# Side-chain replacements in a minibinder directed at an Asp23/Gls24 family protein

The starting design is a 71-residue minibinder that lays one strand and one helix against its target, an Asp23/Gls24 family envelope stress response protein from Bacillota. All structures and binding outcomes described here are computed, not measured.

Target sequence: MAENKEYITQQENTGSILISEDVVASIATAAALETEGVSAMLSAAGGDLKPSRKMSAKGVVIEPEDDGLRITLYVMIRYGYVLAEVAGKVQKTVLAALQDMTGFTIRSVNVMIGGICFD

Starting design: NPLNGGARMKKKLEIREGSATLKIDVSAAGKSATVDFIAEYEDPRDSDERIEALERRAMRIARKLLERFAR

This is the structural model for those sequences.
Amino acid sequence: MAENKEYITQQENTGSILISEDVVASIATAAALETEGVSAMLSAAGGDLKPSRKMSAKGVVIEPEDDGLRITLYVMIRYGYVLAEVAGKVQKTVLAALQDMTGFTIRSVNVMIGGICFD
Amino acid sequence: NPLNGGARMKKKLEIREGSATLKIDVSAAGKSATVDFIAEYEDPRDSDERIEALERRAMRIARKLLERFAR
């Protein structure tokens, strides 16, 4: 089993469906890593960023709210890219992937830059 | 086979009184994820239909993740 299982509940007419937050994190990281200029996810706590909630092993914080999900990603950017442009592309790509694949309402996708990698 | 790097999918379904758990492990190109769903139902007579719907939804996500891993 995963070490920390949190679920997002979707109510149905005759019951409920619970979807693991890890699924959401997996989709978000896959989409983020496809974005040109993203070198890696910041998967460990520490560094210069101090998230207010425990970051998943995938570098994603998921905050369920009454009417949607707030997603925060922590990424490392490849040297030679404009940070704001990469962050914007990550935001758009992750939002589109989550909506298409899960159908969840996404309140926000926040992208935090943990640093630059000189691959 | 690491040279193959091929897509792999392993599904595990557990059915209980009033609930069903579906886990689909996917991996490709050195990336992996688990699609983990639980269906809960008050009436056990609805279980077959709900499990079918759950499987369709989980498999859709699993296939899309594999597609993205291959990019």
């Amino acid at each position: 089993m995963a070490e920390n299982k949190e679920y997002i509940t979707q109510q149905e007419n005759t019951g409920s469906i619970l979807i693991s937050e890890d699924v959401v994190a997996s989709i978000a990281t896959a989409a983020a890593l496809e974005t040109e200029g993203v070198s890696a996810m910041l998967s460990a706590a520490g560094g210069d960023l101090k998230p207010s909630r425990k970051m998943s092993a995938k570098g994603v914080v998921i905050e369920p709210e009454d009417d949607g999900l707030r997603i925060t990603l922590y990424v490392m950017i490849r040297y030679g890219y404009v940070l704001a442009e990469v962050a914007g592309k990550v935001q758009k790509t992750v939002l589109a992937a989550l909506q298409d694949m899960t159908g969840f309402t996404i309140r926000s996708v926040n992208v935090m830059i943990g640093g630059i990698c000189f691959d | 086979n690491p040279l193959n790097g091929g897509a792999r999918m392993k599904k595990k379904l557990e059915i209980r009184e009033g609930s069903a758990t579906l886990k689909i492990d996917v991996s490709a190109a050195g990336k992996s994820a688990t699609v983990d769903f639980i269906a809960e139902y008050e009436d056990p007579r609805d279980s077959d239909e709900r499990i079918e719907a759950l499987e369709r939804r989980a498999m859709r996500i699993a296939r899309k993740l594999l597609e993205r891993f291959a990019r």

The binder's third strand pairs with a target strand, with backbone hydrogen bonds running from Asp36, Ile38 and Glu40 to target Ser20, Leu18 and Ser16, respectively. Binder Phe37 rests against target Ile17 and Ile19. Along the binder helix, Arg50 and Arg57 hydrogen-bond to target Thr14 and Gln10, while Ile61 and Leu65 meet target Met101. Binder Arg60 and Lys64 form salt bridges with target Asp100, as Arg68 and Arg71 do with target Glu34.

Each mutant is built from, and compared with, the working design, meaning the best binder so far.

## 1. Asp36Tyr + Lys64Phe

If the binder takes on Asp36Tyr + Lys64Phe, its engagement with the target will likely be impaired. The replacements remove the charges behind two salt bridges, to target Lys5 and Asp100. Either loss could matter, but the mutant cannot be placed reliably, so its contacts are unknown.

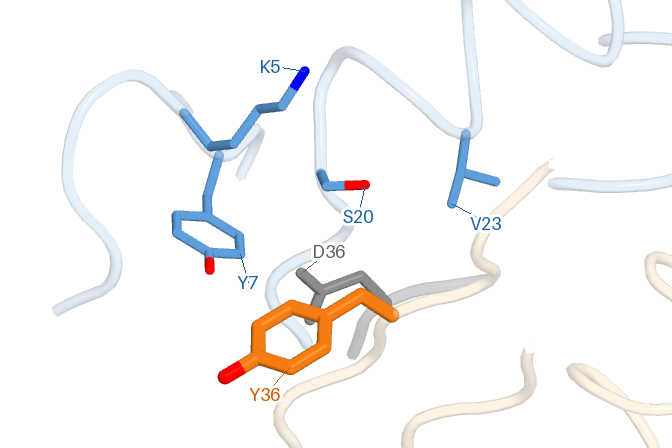
Asp36Tyr is shown with the old side chain in gray, the new one in orange, and target Lys5, Tyr7, Ser20 and Val23 in blue. Only one of the repeated predictions is pictured each time, with dashes for its possible hydrogen bonds; the text follows the consensus of the predictions, so the two can differ.

## 2. Phe37Arg + Arg50Lys

The Phe37Arg + Arg50Lys mutant is predicted to bind far worse, and its position on the target is uncertain. A charge is plausibly unwelcome against hydrophobic target Ile17 and Ile19, although shortening binder residue 50 may also cost the hydrogen bond to target Thr14.

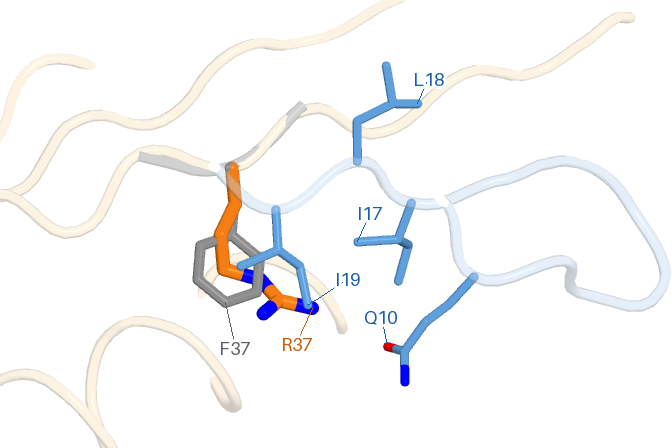
Phe37Arg, superimposed on the earlier design's pose, appears with target Gln10, Ile17, Leu18 and Ile19.

## 3. Asp46Val + Ala53Leu

With Asp46Val + Ala53Leu, the modelled grip on the target tightens, and this mutant becomes the working design. Asp46, in a binder loop, only grazes target Thr14, and neither new side chain makes a lasting target contact. Elsewhere, binder Ile61 gains target Ile27, while Arg50 loses its hydrogen bond to target Thr14. These contacts do not readily explain the gain.

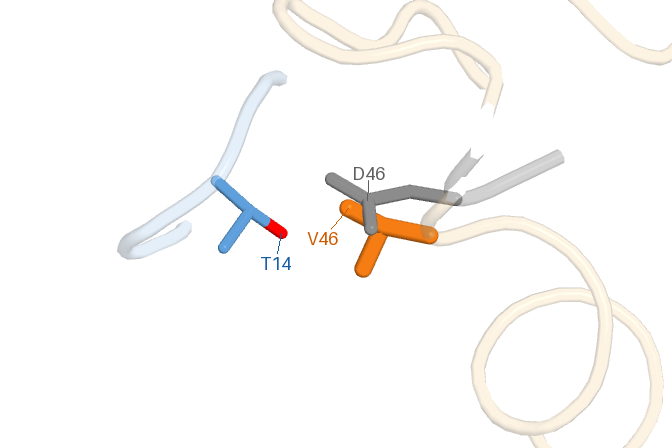
Asp46Val is shown beside target Thr14.

## 4. Arg50Trp + Arg68Pro

Given Arg50Trp + Arg68Pro, binding is expected to fall short of the working design. Tryptophan spreads over target Glu12 and Thr14 through Ile17, where arginine only brushes Thr14. Proline, however, gives up the salt bridge to target Glu34 and lacks the backbone hydrogen that helices use. These costs may outweigh the added packing, though the two effects cannot be separated.

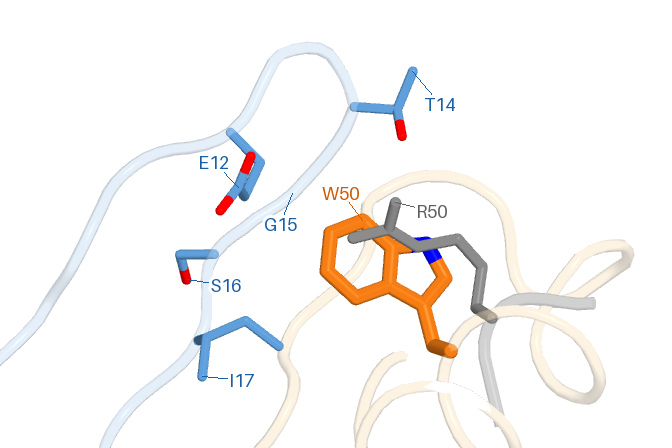
Arg50Trp appears with target Glu12 and Thr14 through Ile17.

## 5. Arg60Ile + Arg71Asn

Arg60Ile + Arg71Asn weakens predicted binding. The arginines form salt bridges with target Asp100 and Glu34, whereas their shorter, neutral successors keep no consistent hold. This suggests that charge pairing at one or both sites helps secure the binder.

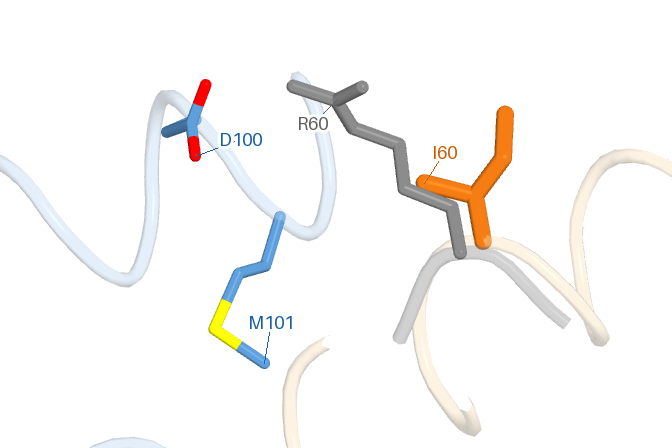
Arg60Ile is drawn with target Asp100 and Met101.

## 6. Phe37Leu

Phe37Leu is predicted to leave the binder far better able to bind, and it is carried forward. Leucine meets the same target residues as phenylalanine, Ile17 and Ile19, while binder Arg50 and Lys64 gain packing against target Gly15 and Asp100. A smaller hydrophobic side chain may let the surrounding interface settle more closely.

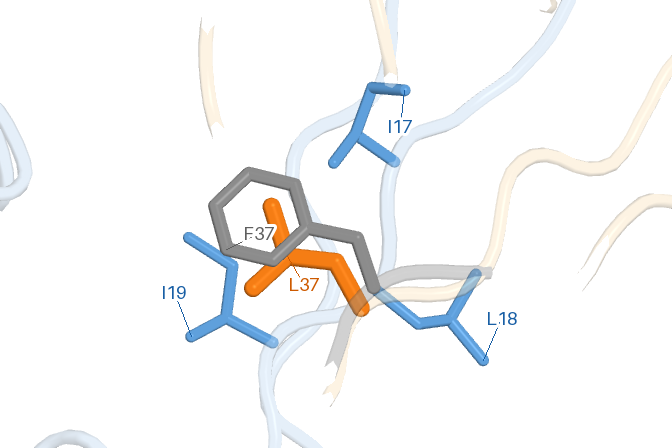
Phe37Leu is shown with target Ile17, Leu18 and Ile19.

## 7. Ile38Phe

If the binder takes on Ile38Phe, its engagement is expected to be greatly impaired. The ring keeps the contact with target Tyr7 and adds packing against target Leu18, with the backbone pairing intact. However, binder Glu40 loses that leucine, and Arg50 loses target Glu12 and Gly15. The extra bulk appears to displace existing interactions.

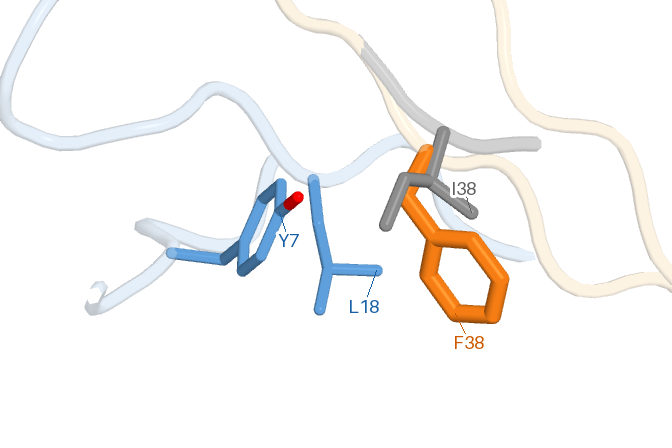
Ile38Phe appears beside target Tyr7 and Leu18.

## 8. Val35Glu + Phe69Val

The Val35Glu + Phe69Val mutant is predicted to bind far worse, and no dependable arrangement of the complex emerges. The original residues only skim target Val23 and Ala30, so direct contacts explain little. Adding charge and removing hydrophobic bulk might instead disturb the binder's own packing.

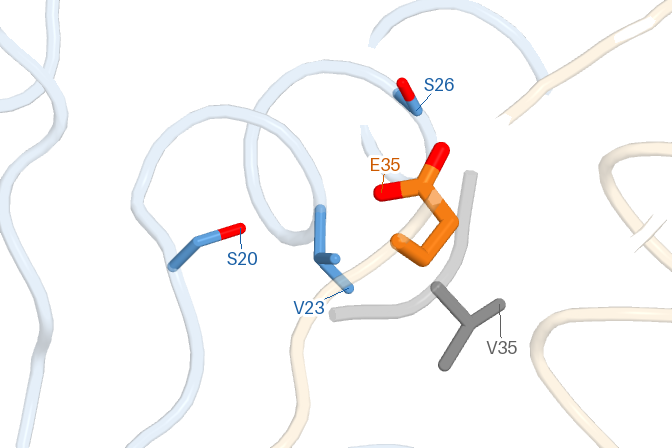
Val35Glu is drawn with target Ser20, Val23 and Ser26.

## 9. Asp36Asn + Ile61Val

With Asp36Asn + Ile61Val, the modelled grip loosens sharply, leaving the binding geometry unresolved. Asparagine cannot reproduce the salt bridge to target Lys5, and valine has less reach toward target Val23 and Met101. Either seemingly conservative replacement could be responsible.

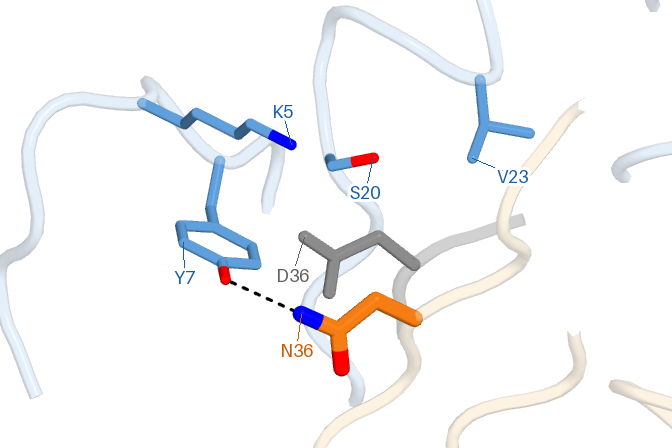
Asp36Asn is shown among target Lys5, Tyr7, Ser20 and Val23.

## 10. Ala39Arg + Leu53Ala

Given Ala39Arg + Leu53Ala, binding is expected to fall far short of the working design. Arginine turns a marginal contact into a salt bridge with target Glu12, a hydrogen bond to target Thr14 and packing against target Ile17. Yet binder Arg50 loses its own bridge to that glutamate, and residues 53 and 54, both touching target Ile17 in the working design, let go. The new arginine may compete with the helix, and trimming Leu53 may add to the cost.

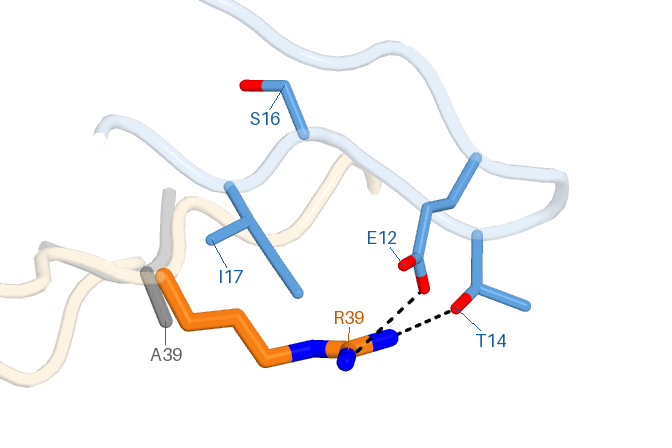
Ala39Arg appears with target Glu12, Thr14, Ser16 and Ile17.

## 11. Ala39Ile

Ala39Ile greatly weakens predicted binding. Isoleucine presses against target Ile17, which alanine scarcely reaches, but binder Leu54 again loses that residue, and Arg50 and Lys64 shed packing contacts. Together with the preceding mutant, this suggests that a small residue 39 leaves room for the helix.

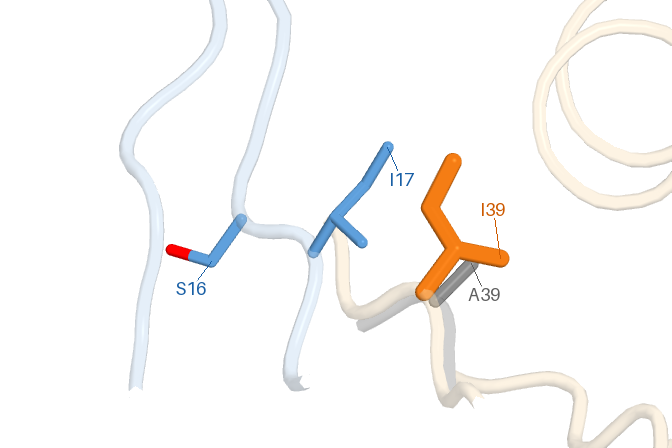
Ala39Ile is drawn beside target Ser16 and Ile17.

## 12. Asp36Tyr

Asp36Tyr alone is predicted to leave the binder much less able to bind. Tyrosine lies against target Lys5, Tyr7 and Ser20 and preserves the backbone pairing, but the salt bridge to Lys5 and hydrogen bond to Tyr7 disappear. Binder Arg50 also loses target Glu12. Packing seems a poor substitute for the polar interactions of aspartate.

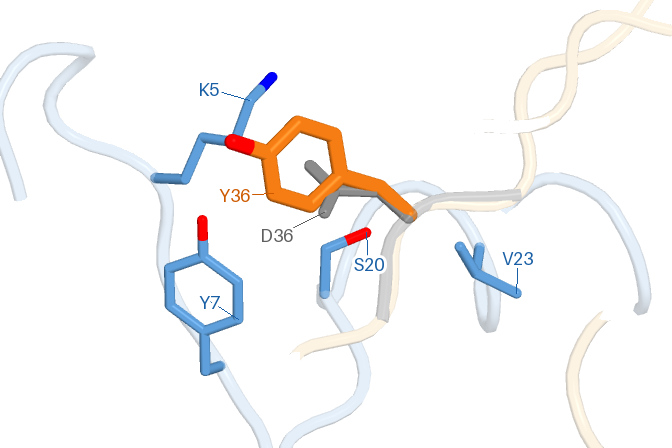
Asp36Tyr appears among target Lys5, Tyr7, Ser20 and Val23.

## 13. Arg57Phe + Ile61Asn

If the binder takes on Arg57Phe + Ile61Asn, its predicted engagement is severely impaired, with no trustworthy placement on the target. Phenylalanine cannot supply arginine's polar bonds to target Gln10 and Glu12, while asparagine brings a polar amide to a position facing target Val23 and Met101. Both are plausible mismatches.

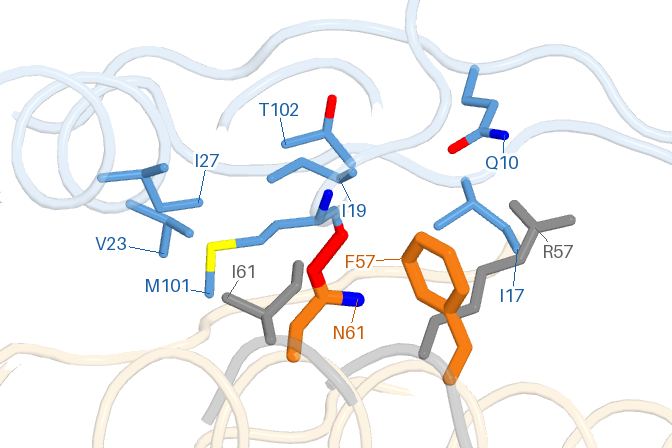
Arg57Phe + Ile61Asn is shown with target residues including Gln10, Val23, Ile27 and Met101.

## 14. Asp36Ile + Arg68Ile

The Asp36Ile + Arg68Ile mutant is expected to bind far worse. Its complex is too uncertain to inspect, but isoleucine can replace neither the salt bridge to target Lys5 nor that to target Glu34. Strand and helix may therefore each lose an anchor.

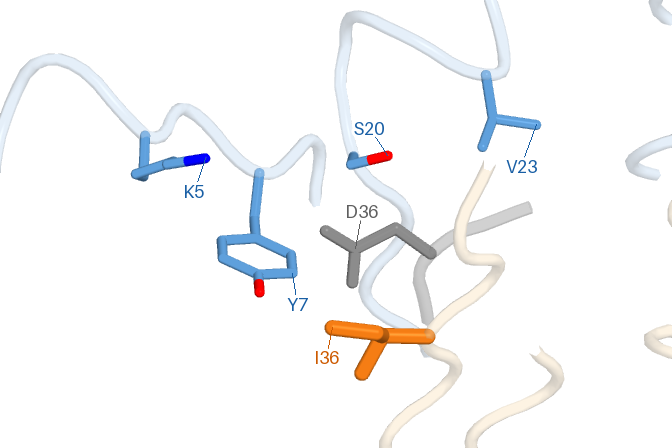
Asp36Ile is drawn with target Lys5, Tyr7, Ser20 and Val23.

## 15. Arg68Lys

With Arg68Lys, the modelled grip stays about the same, and the working design retains arginine. Lysine maintains the salt bridge to target Glu34 and adds contact with target Ala30, while binder Lys64 loses packing against target Asp100. Either positive side chain apparently serves here.

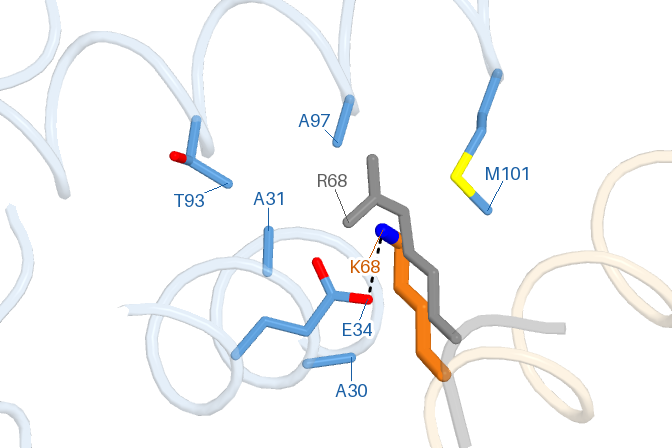
Arg68Lys appears with target residues including Ala30, Ala31 and Glu34.

## 16. Thr34Val + Tyr41Trp

Given Thr34Val + Tyr41Trp, the mutant is expected to surpass the working design in binding, and it takes over that role. Before and after, binder residue 34 only brushes target Val23, and residue 41 only brushes target Thr14 and Gly15. The contacts leave the gain unexplained, and neither replacement can be credited alone.

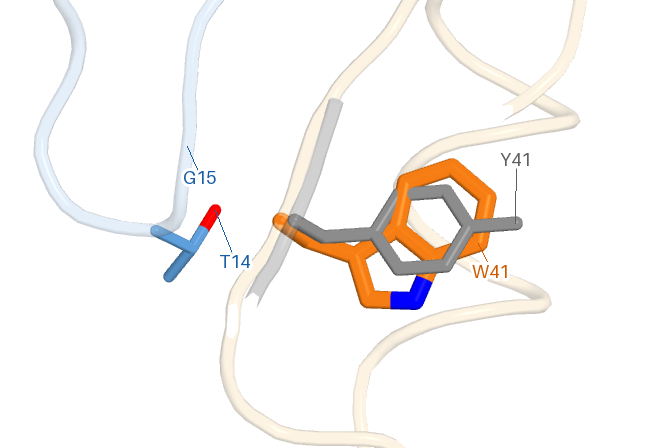
Tyr41Trp is shown near target Thr14 and Gly15.

## 17. Ile38Trp + Arg50Leu

Ile38Trp + Arg50Leu weakens predicted binding. Tryptophan adds packing against target Ala2 and Leu18, and leucine meets target Glu12, Gly15 and Ile17. In the working design, however, Arg50 forms a salt bridge with target Glu12 and hydrogen bonds to target Thr14 and the Ser16 backbone. Losing this network, enlarging residue 38, or both may explain the decline.

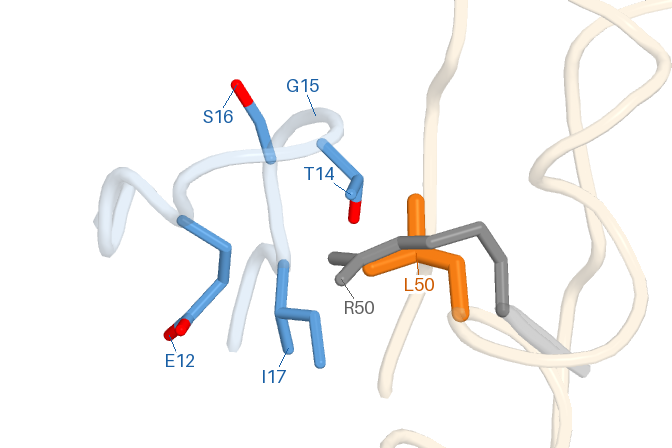
Arg50Leu is drawn with target Glu12 and Thr14 through Ile17.

## 18. Arg68Gly

Arg68Gly is predicted to leave the binder less able to bind. The salt bridge to target Glu34 vanishes, binder Lys64 loses its bridge to target Asp100, and Leu65 shifts from target Ile27 and Met101 to Ser26. Beyond removing a charge, flexible glycine may unsettle this end of the helix.

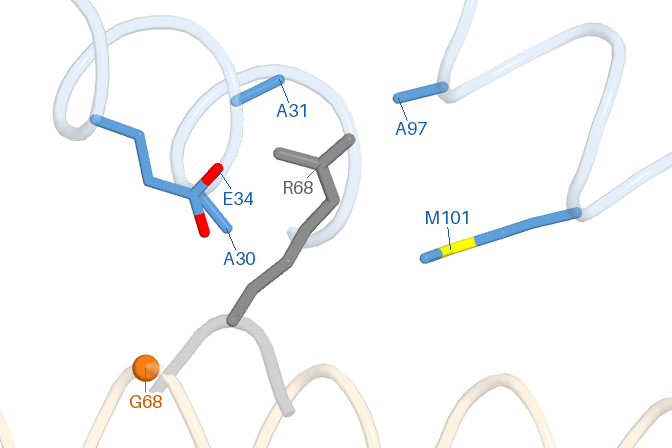
Arg68Gly appears with target residues including Ala30, Glu34 and Met101.

## The resulting design and its interface

The best design of the series carries Thr34Val + Phe37Leu + Tyr41Trp + Asp46Val + Ala53Leu, from mutants 3, 6 and 16. It is predicted to bind far better than the start, through a confidently modelled interface in which binder Val46 now contacts target Thr14, and Leu53 and Leu54 meet target Ile17.

Final design: NPLNGGARMKKKLEIREGSATLKIDVSAAGKSAVVDLIAEWEDPRVSDERIELLERRAMRIARKLLERFAR

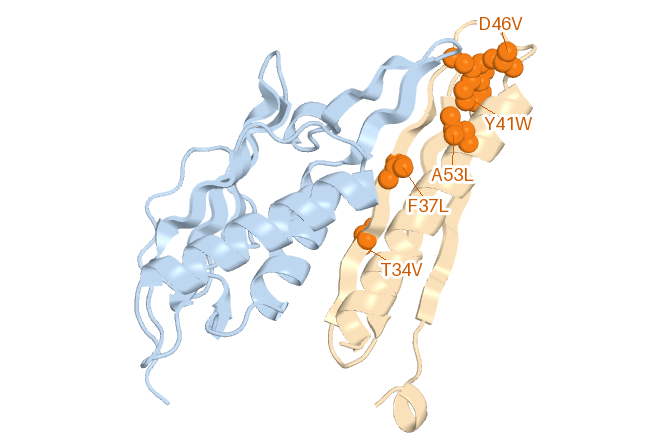
The final complex shows the target in pale blue, the binder in pale orange, and side chains that differ from the start as orange spheres.

On the binder's pairing strand, the predictions favor aspartate at 36 for target Lys5 and Tyr7, leucine at 37 for target Ile17 and Ile19, isoleucine rather than an aromatic residue at 38, and a small alanine at 39. The pairs Val34 with Trp41 and Val46 with Leu53 are also favored, although their individual contributions are unresolved.

Along the helix, the evidence comes mostly from double mutants and is less certain. It favors arginines at 50 and 57 near target Glu12, hydrophobic side chains at 53, 54, 61 and 65, and positive charges facing target Asp100 (60 and 64) and Glu34 (68 and the terminal 71). Of these, 54 and 65 rest on contacts alone, while 68 accepts arginine or lysine. The predictions disfavor polar groups on the hydrophobic patches, added bulk at 38 or 39, glycine or proline at 68, and the exchange of salt bridges for additional packing.